Mutating a nanobody against a cotton Ty3 capsid-like domain

The target was a Ty3 transposon capsid-like protein domain-containing protein from Gossypium (cotton), and the sequence used may be just one domain of it. The site was a leucine-rich patch formed by helices and a short loop.

Target sequence: MYARGIREHFGTDSFIDPMTELVILKQHGSVDQFHDGFLSLLNLLNLPEQHALSIFISNLKTEIGQYLKLFKPQTLVEGYNLARQVKNIVLGQVKKGFTVGSASSSS

Starting binder, a 124-residue nanobody: QVQLVESGGGLVQAGGSLRLSCAASRRLTYNERMAWFRQAPGKEREFVAKILWLYGVPTYGDSVKGRFTISRDKGKNTVYLQMDSLKPEDTAVYYCAATTRPSRYLRPEEVDYWGQGTQVTVSS

The predicted pose of the binder on its target:
Amino acid sequence: MYARGIREHFGTDSFIDPMTELVILKQHGSVDQFHDGFLSLLNLLNLPEQHALSIFISNLKTEIGQYLKLFKPQTLVEGYNLARQVKNIVLGQVKKGFTVGSASSSS
Amino acid sequence: QVQLVESGGGLVQAGGSLRLSCAASRRLTYNERMAWFRQAPGKEREFVAKILWLYGVPTYGDSVKGRFTISRDKGKNTVYLQMDSLKPEDTAVYYCAATTRPSRYLRPEEVDYWGQGTQVTVSS
């Protein structure tokens, strides 16, 4: 919806370049929230899947993205699913004293 | 080139539901959107909904948001428009459309391929 306000001011849907917005969009919260925002911006672009996947991986939180670079997912769906799995591993390592089975993520 | 064939139109009472289908003659690509437009008598073609084919991301026109649902079946190369809570104002010829334009709200001049249209009539 952010692009909607810009479009209304200037009469086009691309005053703020969706590609610039995609590059700037970083994971600050959950992988799911990031993925939803990422797809909303892809809807405004004609980006080949390999390029979209590369940007998706690059804009995840660093530790998650590094694992994905090792696993080399081939599609955005695979990348998203792997990011969710890696998140649980990373969070479990950070919260090892929290509860029994604290390796589980709060997702 | 793609050929688009709509089906599922008809007569329905206000408050009712219909599901439109549109079959495409080939697989659609990463940059293609399928869309529905409608044209009531004496009015211009109005954007109803679109779906980004590869990822299934929908966008809706304001007048149908919350009542209509666009979806697709990649295996059948088919897009659907589920129309619920129909009103007499929804009476129109509904057109399937395909485009590579990534505009949030499509204009008719941005459409690359049109279907033949299917009539939807909502009686009061």
């Amino acid at each position: 919806m952010y692009a909607r306000g810009i479009r209304e001011h200037f009469g086009t849907d691309s005053f703020i370049d969706p590609m610039t917005e995609l590059v700037i969009l970083k994971q600050h919260g959950s992988v799911d929230q990031f993925h939803d925002g990422f797809l909303s911006l892809l809807n405004l672009l004609n980006l080949p899947e390999q390029h979209a996947l590369s940007i998706f991986i690059s804009n995840l939180k660093t530790e998650i993205g590094q694992y994905l670079k090792l696993f080399k997912p081939q599609t955005l769906v695979e990348g998203y699913n792997l990011a969710r799995q890696v998140k649980n591993i990373v969070l479990g390592q950070v919260k090892k004293g929290f509860t029994v089975g604290s390796a589980s993520s709060s997702s | 080139q793609v050929q688009l064939v709509e089906s599922g139109g008809g007569l329905v009472q206000a408050g009712g539901s219909l599901r439109l289908s549109c079959a495409a003659s080939r697989r659609l690509t990463y940059n293609e959107r399928m869309a529905w437009f409608r044209q009531a008598p004496g009015k211009e073609r109005e954007f109803v909904a679109k779906i980004l084919w590869l990822y299934g991301v929908p966008t809706y026109g304001d007048s149908v948001k919350g009542r209509f649902t666009i979806s697709r079946d990649k295996g059948k190369n088919t897009v659907y428009l589920q129309m619920d809570s129909l009103k007499p104002e929804d009476t129109a010829v509904y057109y399937c459309a395909a485009t590579t334009r990534p505009s949030r709200y499509l204009r008719p001049e941005e459409v690359d391929y049109w279907g033949q249209g299917t009539q939807v009539t909502v009686s009061s």

Residues are numbered sequentially along each chain, without an antibody numbering scheme. All structures and binding effects here were computed rather than measured, and they could be mistaken.

The target's helices contributed Leu39, Leu42, Asn43, Leu44, Glu49, Ala52 and Leu76 to the site, and the loop ran from Leu45 to Pro48. The nanobody met this surface with all three of its binding loops, CDR1, CDR2 and CDR3. Each variant was built from the running best and compared with it.

With L54W, the complex seemed more tightly bound in the model. The binder's Leu54, in CDR2, had only grazed the target's Glu49, whereas Trp54 hydrogen-bonded to it. Tryptophan's ring NH can donate to a carboxylate, which leucine's side chain cannot, and this probably explained the gain. The binder's Tyr55 also traded contact with the target's Leu39 for Glu49. This variant became the running best.

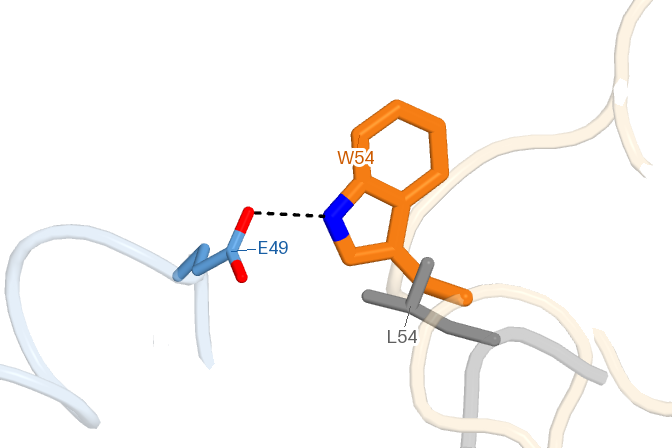
L54W beside Glu49, with the old side chain in gray, the new one in orange and the target's residue in blue. Here and below, any dashes link polar atoms that lie close in one sampled model; some don't hold up in repeat predictions, and the text doesn't count them.

Our model estimated that K50R+W54Y+V57F greatly diminished binding. No reliable pose emerged. Among these CDR2 residues, Lys50 had brushed the target's Asn43, Trp54 had bonded to Glu49, and Val57 had rested against Leu39 and Asn43. Larger side chains at 50 and 57 may have crowded the surface around Asn43, though no single mutation could be blamed.

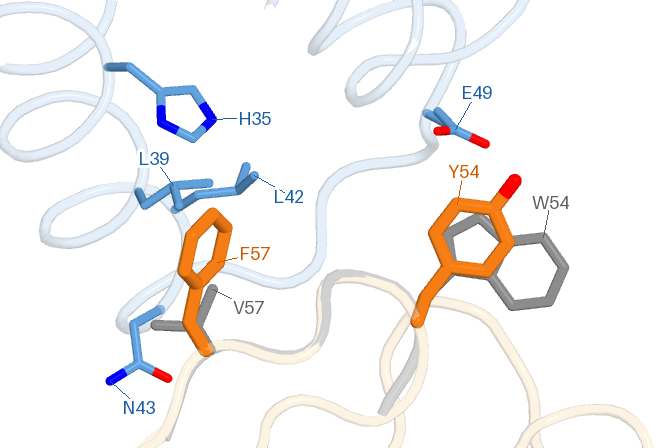
V57F and W54Y near the target's Leu39, Leu42, Asn43 and Glu49, with the variant laid onto the earlier pose.

Following E32D+W54S+R101I, the binder was predicted to hold the target far less tightly. Binder positions 32 (CDR1) and 101 (CDR3) made no lasting target contact before or after. The visible loss was the hydrogen bond to the target's Glu49, which serine was probably too short to reach. The other mutations might also have disturbed the shapes of their loops.

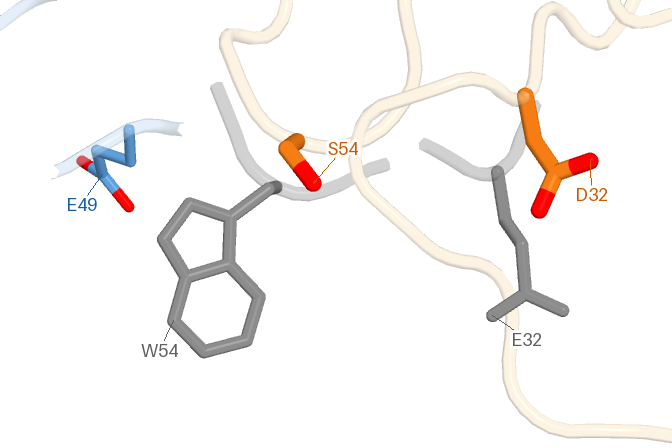
W54S and E32D, shown with the target's Glu49.

Under Y30L, predicted affinity went down. In CDR1, Tyr30 had lain across the target's Asn46, Leu47 and Pro48, while Leu30 touched Pro48 and Glu49. The binder's Trp54 lost its bond to Glu49, and Tyr55 swapped Glu49 for Leu39. A broad ring apparently covered the target's loop better than a branched chain, and replacing it seemed to unsettle CDR2 as well.

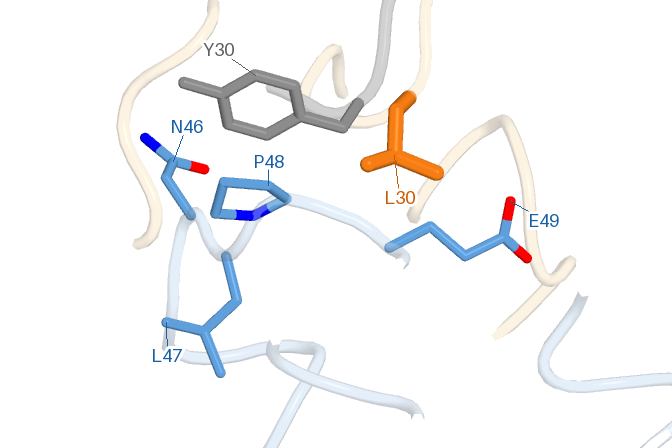
Y30L with the target's Asn46, Leu47, Pro48 and Glu49.

In terms of predicted binding, L52F+T100S+R104A was a step backward from the running best. In CDR2, Phe52 pressed against the target's Leu42 and Asn43, which Leu52 had scarcely reached. In CDR3, Ser100 kept threonine's backbone hydrogen bond to Asn46, but Ala104 gave up most of arginine's contact with Leu44. The binder's Tyr30 also left Asn46. These losses may have outweighed the added packing, since arginine's long aliphatic stem can cover a leucine in a way that alanine cannot.

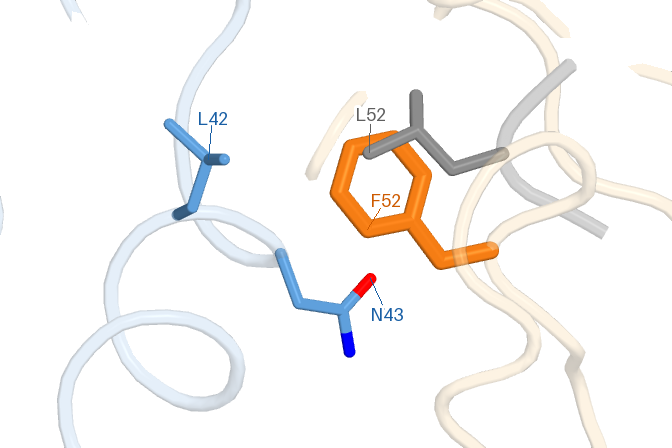
L52F with the target's Leu42 and Asn43.

With L52P installed, the nanobody was expected to be a far inferior binder. The model could not place it with confidence. The binder's Leu52 had only lightly touched the target's Leu42 and Asn43, so lost contact hardly explained this. Proline restricts the backbone and lacks an amide hydrogen, and it more likely distorted CDR2.

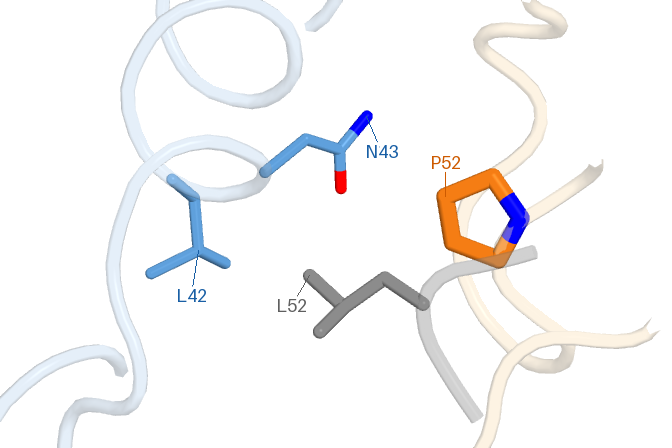
L52P with the target's Leu42 and Asn43.

With R33H+T100V+R104G, the modelled complex seemed much more loosely bound. It had no dependable pose. In CDR1, Arg33 had hydrogen-bonded to the target's Asn46 and to the backbone of Asn43 and Leu45, a network that the shorter histidine was unlikely to reproduce. The binder's Thr100 had bonded to Asn46 and Arg104 had covered Leu44, so all three mutations struck the same stretch of target, and their effects could not be separated.

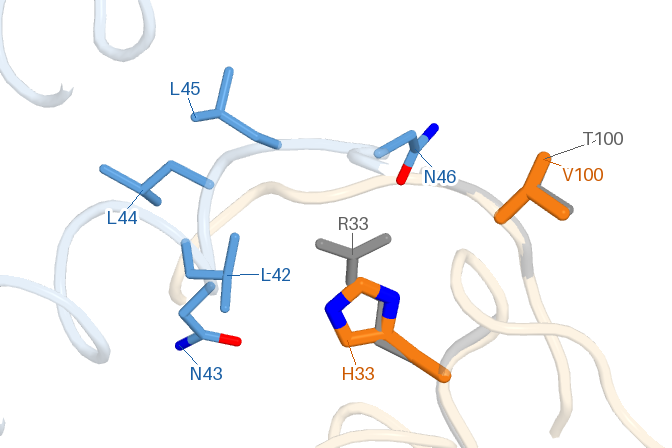
R33H and T100V near the target's Leu42 through Asn46, with the variant laid onto the earlier pose.

Our model estimated that W54H+V57L+T100N boosted binding. The binder's His54, another ring with an NH donor, kept the hydrogen bond to the target's Glu49 and also packed against it. Leu57 retained valine's contacts with the target's Leu39 and Asn43 and reached Leu42 too, while Asn100 preserved the backbone bond to Asn46. The binder's Pro58 gained a backbone hydrogen bond to Asn43, although Pro102 left Leu44. Fuller coverage of the target's leucines was a plausible cause, and all three mutations passed into the running best.

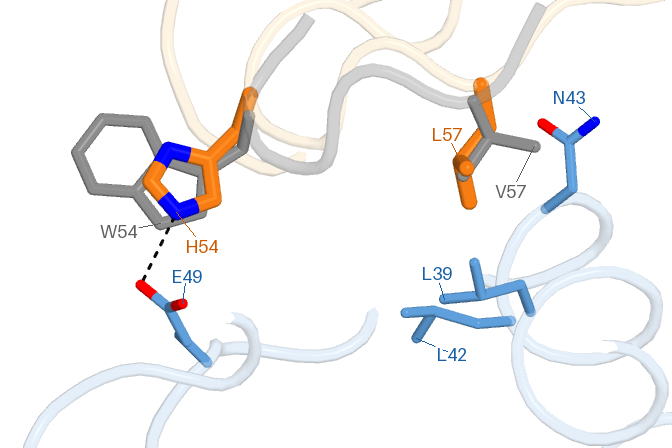
V57L and W54H with the target's Leu39, Leu42, Asn43 and Glu49.

Following L57V, the binder was predicted to hold the target much less tightly. This reversal tested binder position 57 alone. Valine still touched the target's Leu39 and Asn43 but fell short of Leu42. Pro58 lost its bond to Asn43, and Pro102 returned to Leu44. Leucine's extra carbon thus appeared both to fill the hydrophobic patch and to seat the neighboring backbone for hydrogen bonding.

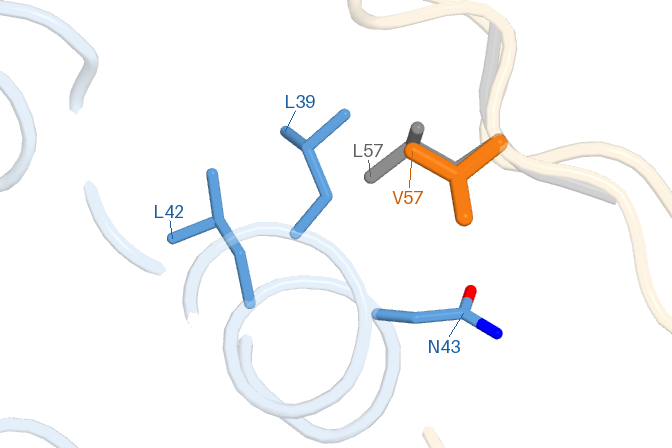
L57V with the target's Leu39, Leu42 and Asn43.

Under Y55N, predicted affinity fell sharply. No trustworthy pose remained. In the running best, Tyr55 of CDR2 lay against the target's Leu42, Glu49 and Leu76 and hydrogen-bonded to the backbone of Leu47 and Glu49. Asparagine can form hydrogen bonds too, but it presumably lacked the reach and the nonpolar surface that this spot required.

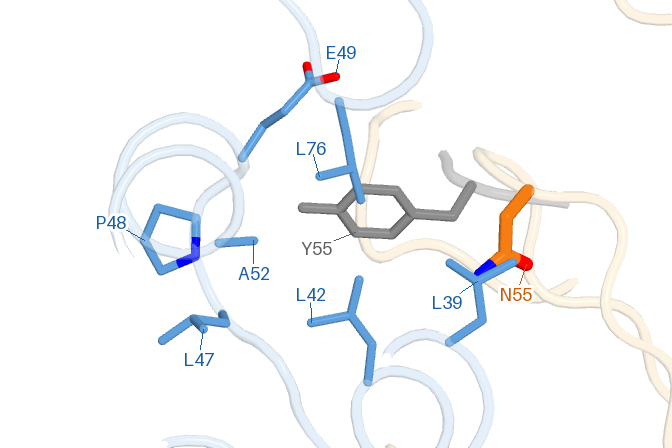
Y55N among the target's Leu42, Leu47, Glu49, Leu76 and nearby residues.

In terms of predicted binding, Y30L was a long step backward from the current running best. This time the binder's Leu30 merely skimmed the target's Leu47, Pro48 and Glu49. The binder's Asn31 gained a hydrogen bond to the backbone of Leu47, and Pro102 regained Leu44, but these evidently did not replace the ring's packing on the target's loop. The preference for tyrosine had now appeared in two backgrounds.

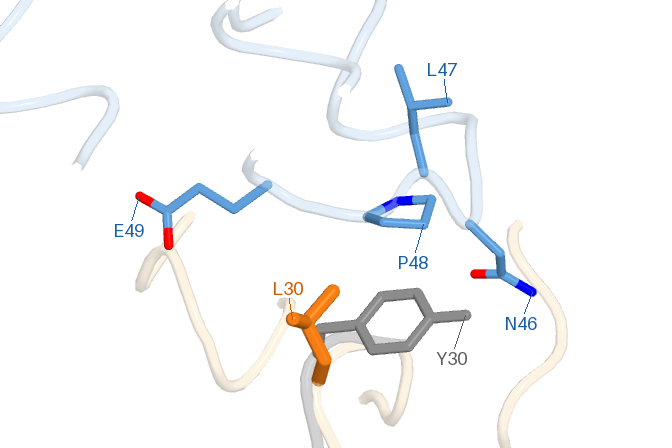
Y30L with the target's Asn46 through Glu49.

With Y30R+N31H+Y55R installed, the nanobody was expected to be a much poorer binder. Its pose shifted. Arg30 left the target's loop for a salt bridge with Asp36, a hydrogen bond to His35 and contact with Tyr80. His31 moved from the target's Asn46 to Val77 and Tyr80, and Arg55 bonded to Ser40 and the backbone of Asp36. The binder's Pro58 lost its bond to Asn43. The new polar contacts apparently could not make up for the fit that the tyrosines had provided.

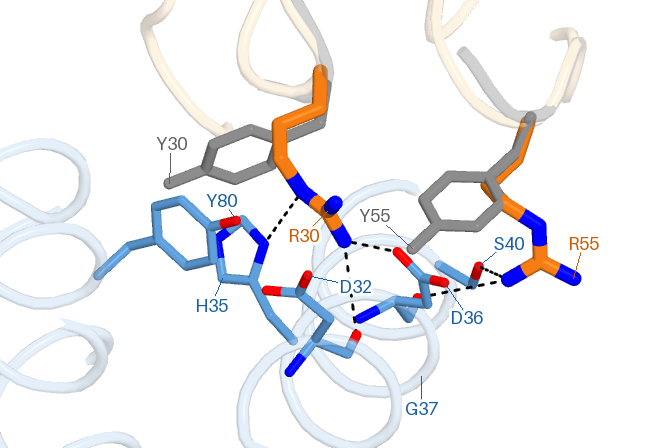
Y55R and Y30R near the target's His35, Asp36, Ser40 and Tyr80, with the old binder laid onto the new pose.

With N31R+H54W+N100T, the modelled complex seemed more tightly bound. Like histidine, the binder's Trp54 both bonded to and packed against the target's Glu49, and Thr100 kept the backbone bond to Asn46. In CDR1, Arg31 touched the target's Asn46 more lightly than asparagine had. The contacts therefore did not explain the gain, and no single mutation could be credited. This variant became the running best.

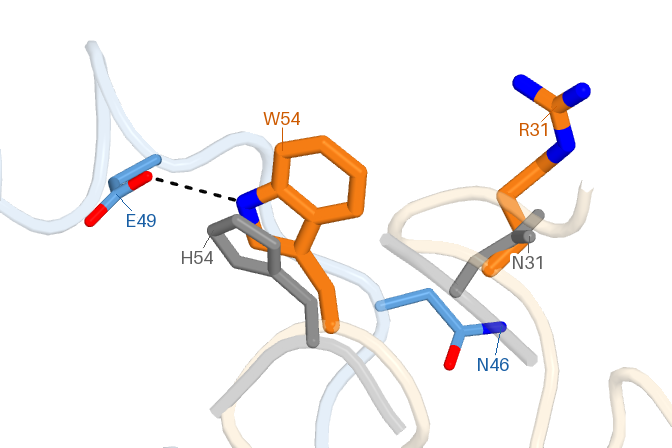
H54W and N31R with the target's Asn46 and Glu49.

Our model estimated that Y30R+Y55L+P102K severely diminished binding. The binder's Arg30 bonded to the backbone of the target's Asn46 and touched Pro48, but lost Leu47. Leu55 kept the target's Leu42 and Glu49 while giving up Leu76 and tyrosine's hydrogen bonds. Lys102 added Leu44 to proline's contact with Leu45, and Arg31 settled against Asn46. However, Trp54 came away from Glu49 and Thr100 lost its bond to Asn46, which suggested a loosening across the interface.

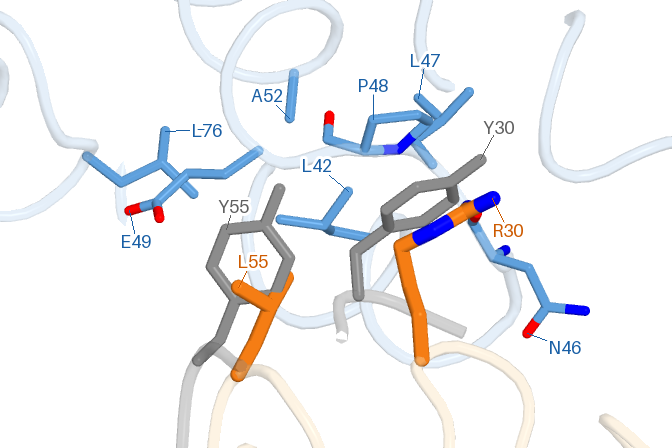
Y55L and Y30R with the target's Leu42, Asn46 through Glu49, Ala52 and Leu76.

Following R33H+Y55F+P58A, the binder was predicted to hold the target far more weakly. No convincing pose was found. His33 put the binder's bonds to the target's Asn43, Leu45 and Asn46 at risk. Phe55 kept a ring but lacked the hydroxyl that had presumably bonded to the target's backbone, and Ala58 removed proline's rigidity beside the target's Asn43. Any of these could have contributed.

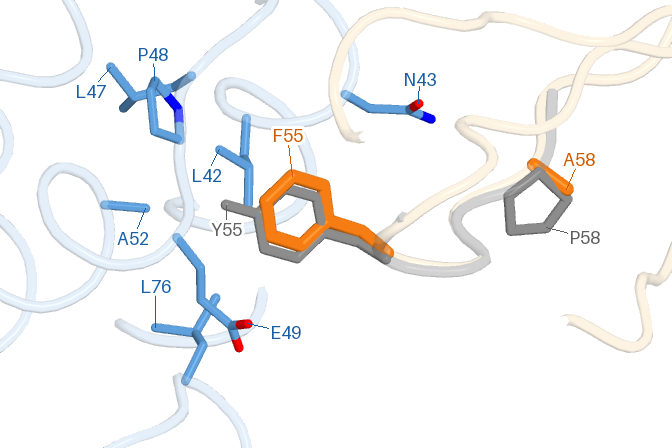
Y55F and P58A near the target's Leu42, Asn43, Leu47 and Glu49, with the variant laid onto the earlier pose.

Under Y30R+L57I+P58G, predicted affinity dropped steeply. The pose was again uncertain. Besides removing the binder's ring from the target's loop, this variant altered the CDR2 pair that met Leu39, Leu42 and Asn43. Isoleucine branches near the backbone, as valine does, and may have fitted poorly, while glycine may have left CDR2 too flexible. Their separate effects were unknown.

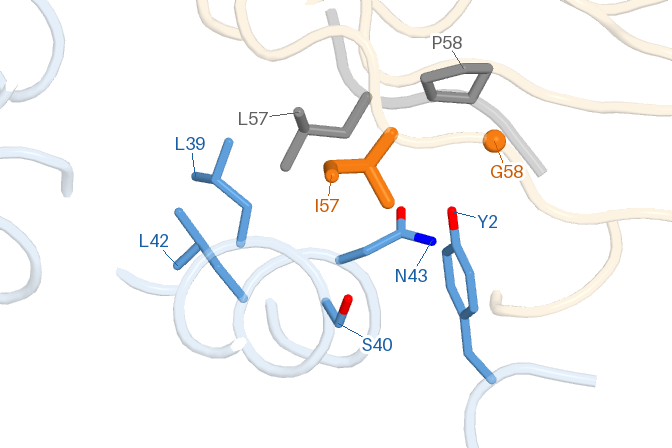
L57I and P58G near the target's Leu39, Ser40, Leu42 and Asn43.

The best design overall came from the N31R+H54W+N100T variant and differed from the start by N31R+L54W+V57L. It was predicted to bind far better than the starting nanobody, with a confidently modelled interface.

Final sequence: QVQLVESGGGLVQAGGSLRLSCAASRRLTYRERMAWFRQAPGKEREFVAKILWWYGLPTYGDSVKGRFTISRDKGKNTVYLQMDSLKPEDTAVYYCAATTRPSRYLRPEEVDYWGQGTQVTVSS

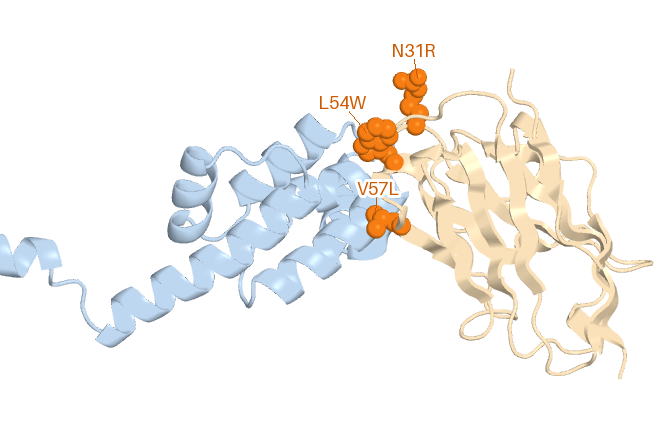
The whole final complex, with the target in pale blue, the binder in pale orange and the side chains that differ from the start as orange spheres.

For this target, the predictions favored a binder that covered the leucines while hydrogen-bonding to the polar groups among them. In CDR2, that meant Leu57 over the target's Leu39, Leu42 and Asn43, Tyr55 reaching Leu76 and the backbone of Leu47 and Glu49, and a ring with an NH donor at 54, tryptophan or histidine, facing Glu49. The binder's Pro58 and Thr59 bonded to Asn43. In CDR1, the predictions favored Tyr30 across the target's loop and Arg33 bonding to Asn43, Leu45 and Asn46, although Arg33 was never changed alone. In CDR3, position 100 bonded to Asn46 through its backbone and did so as threonine, serine or asparagine, while Pro102 and Arg104 covered Leu45 and Leu44.

The clearest changes to avoid, each predicted to weaken binding on its own, were leucine at binder position 30, proline at 52, asparagine at 55 and valine at 57. Combinations that put arginine in place of either tyrosine, or histidine in place of Arg33, also fared poorly in the model.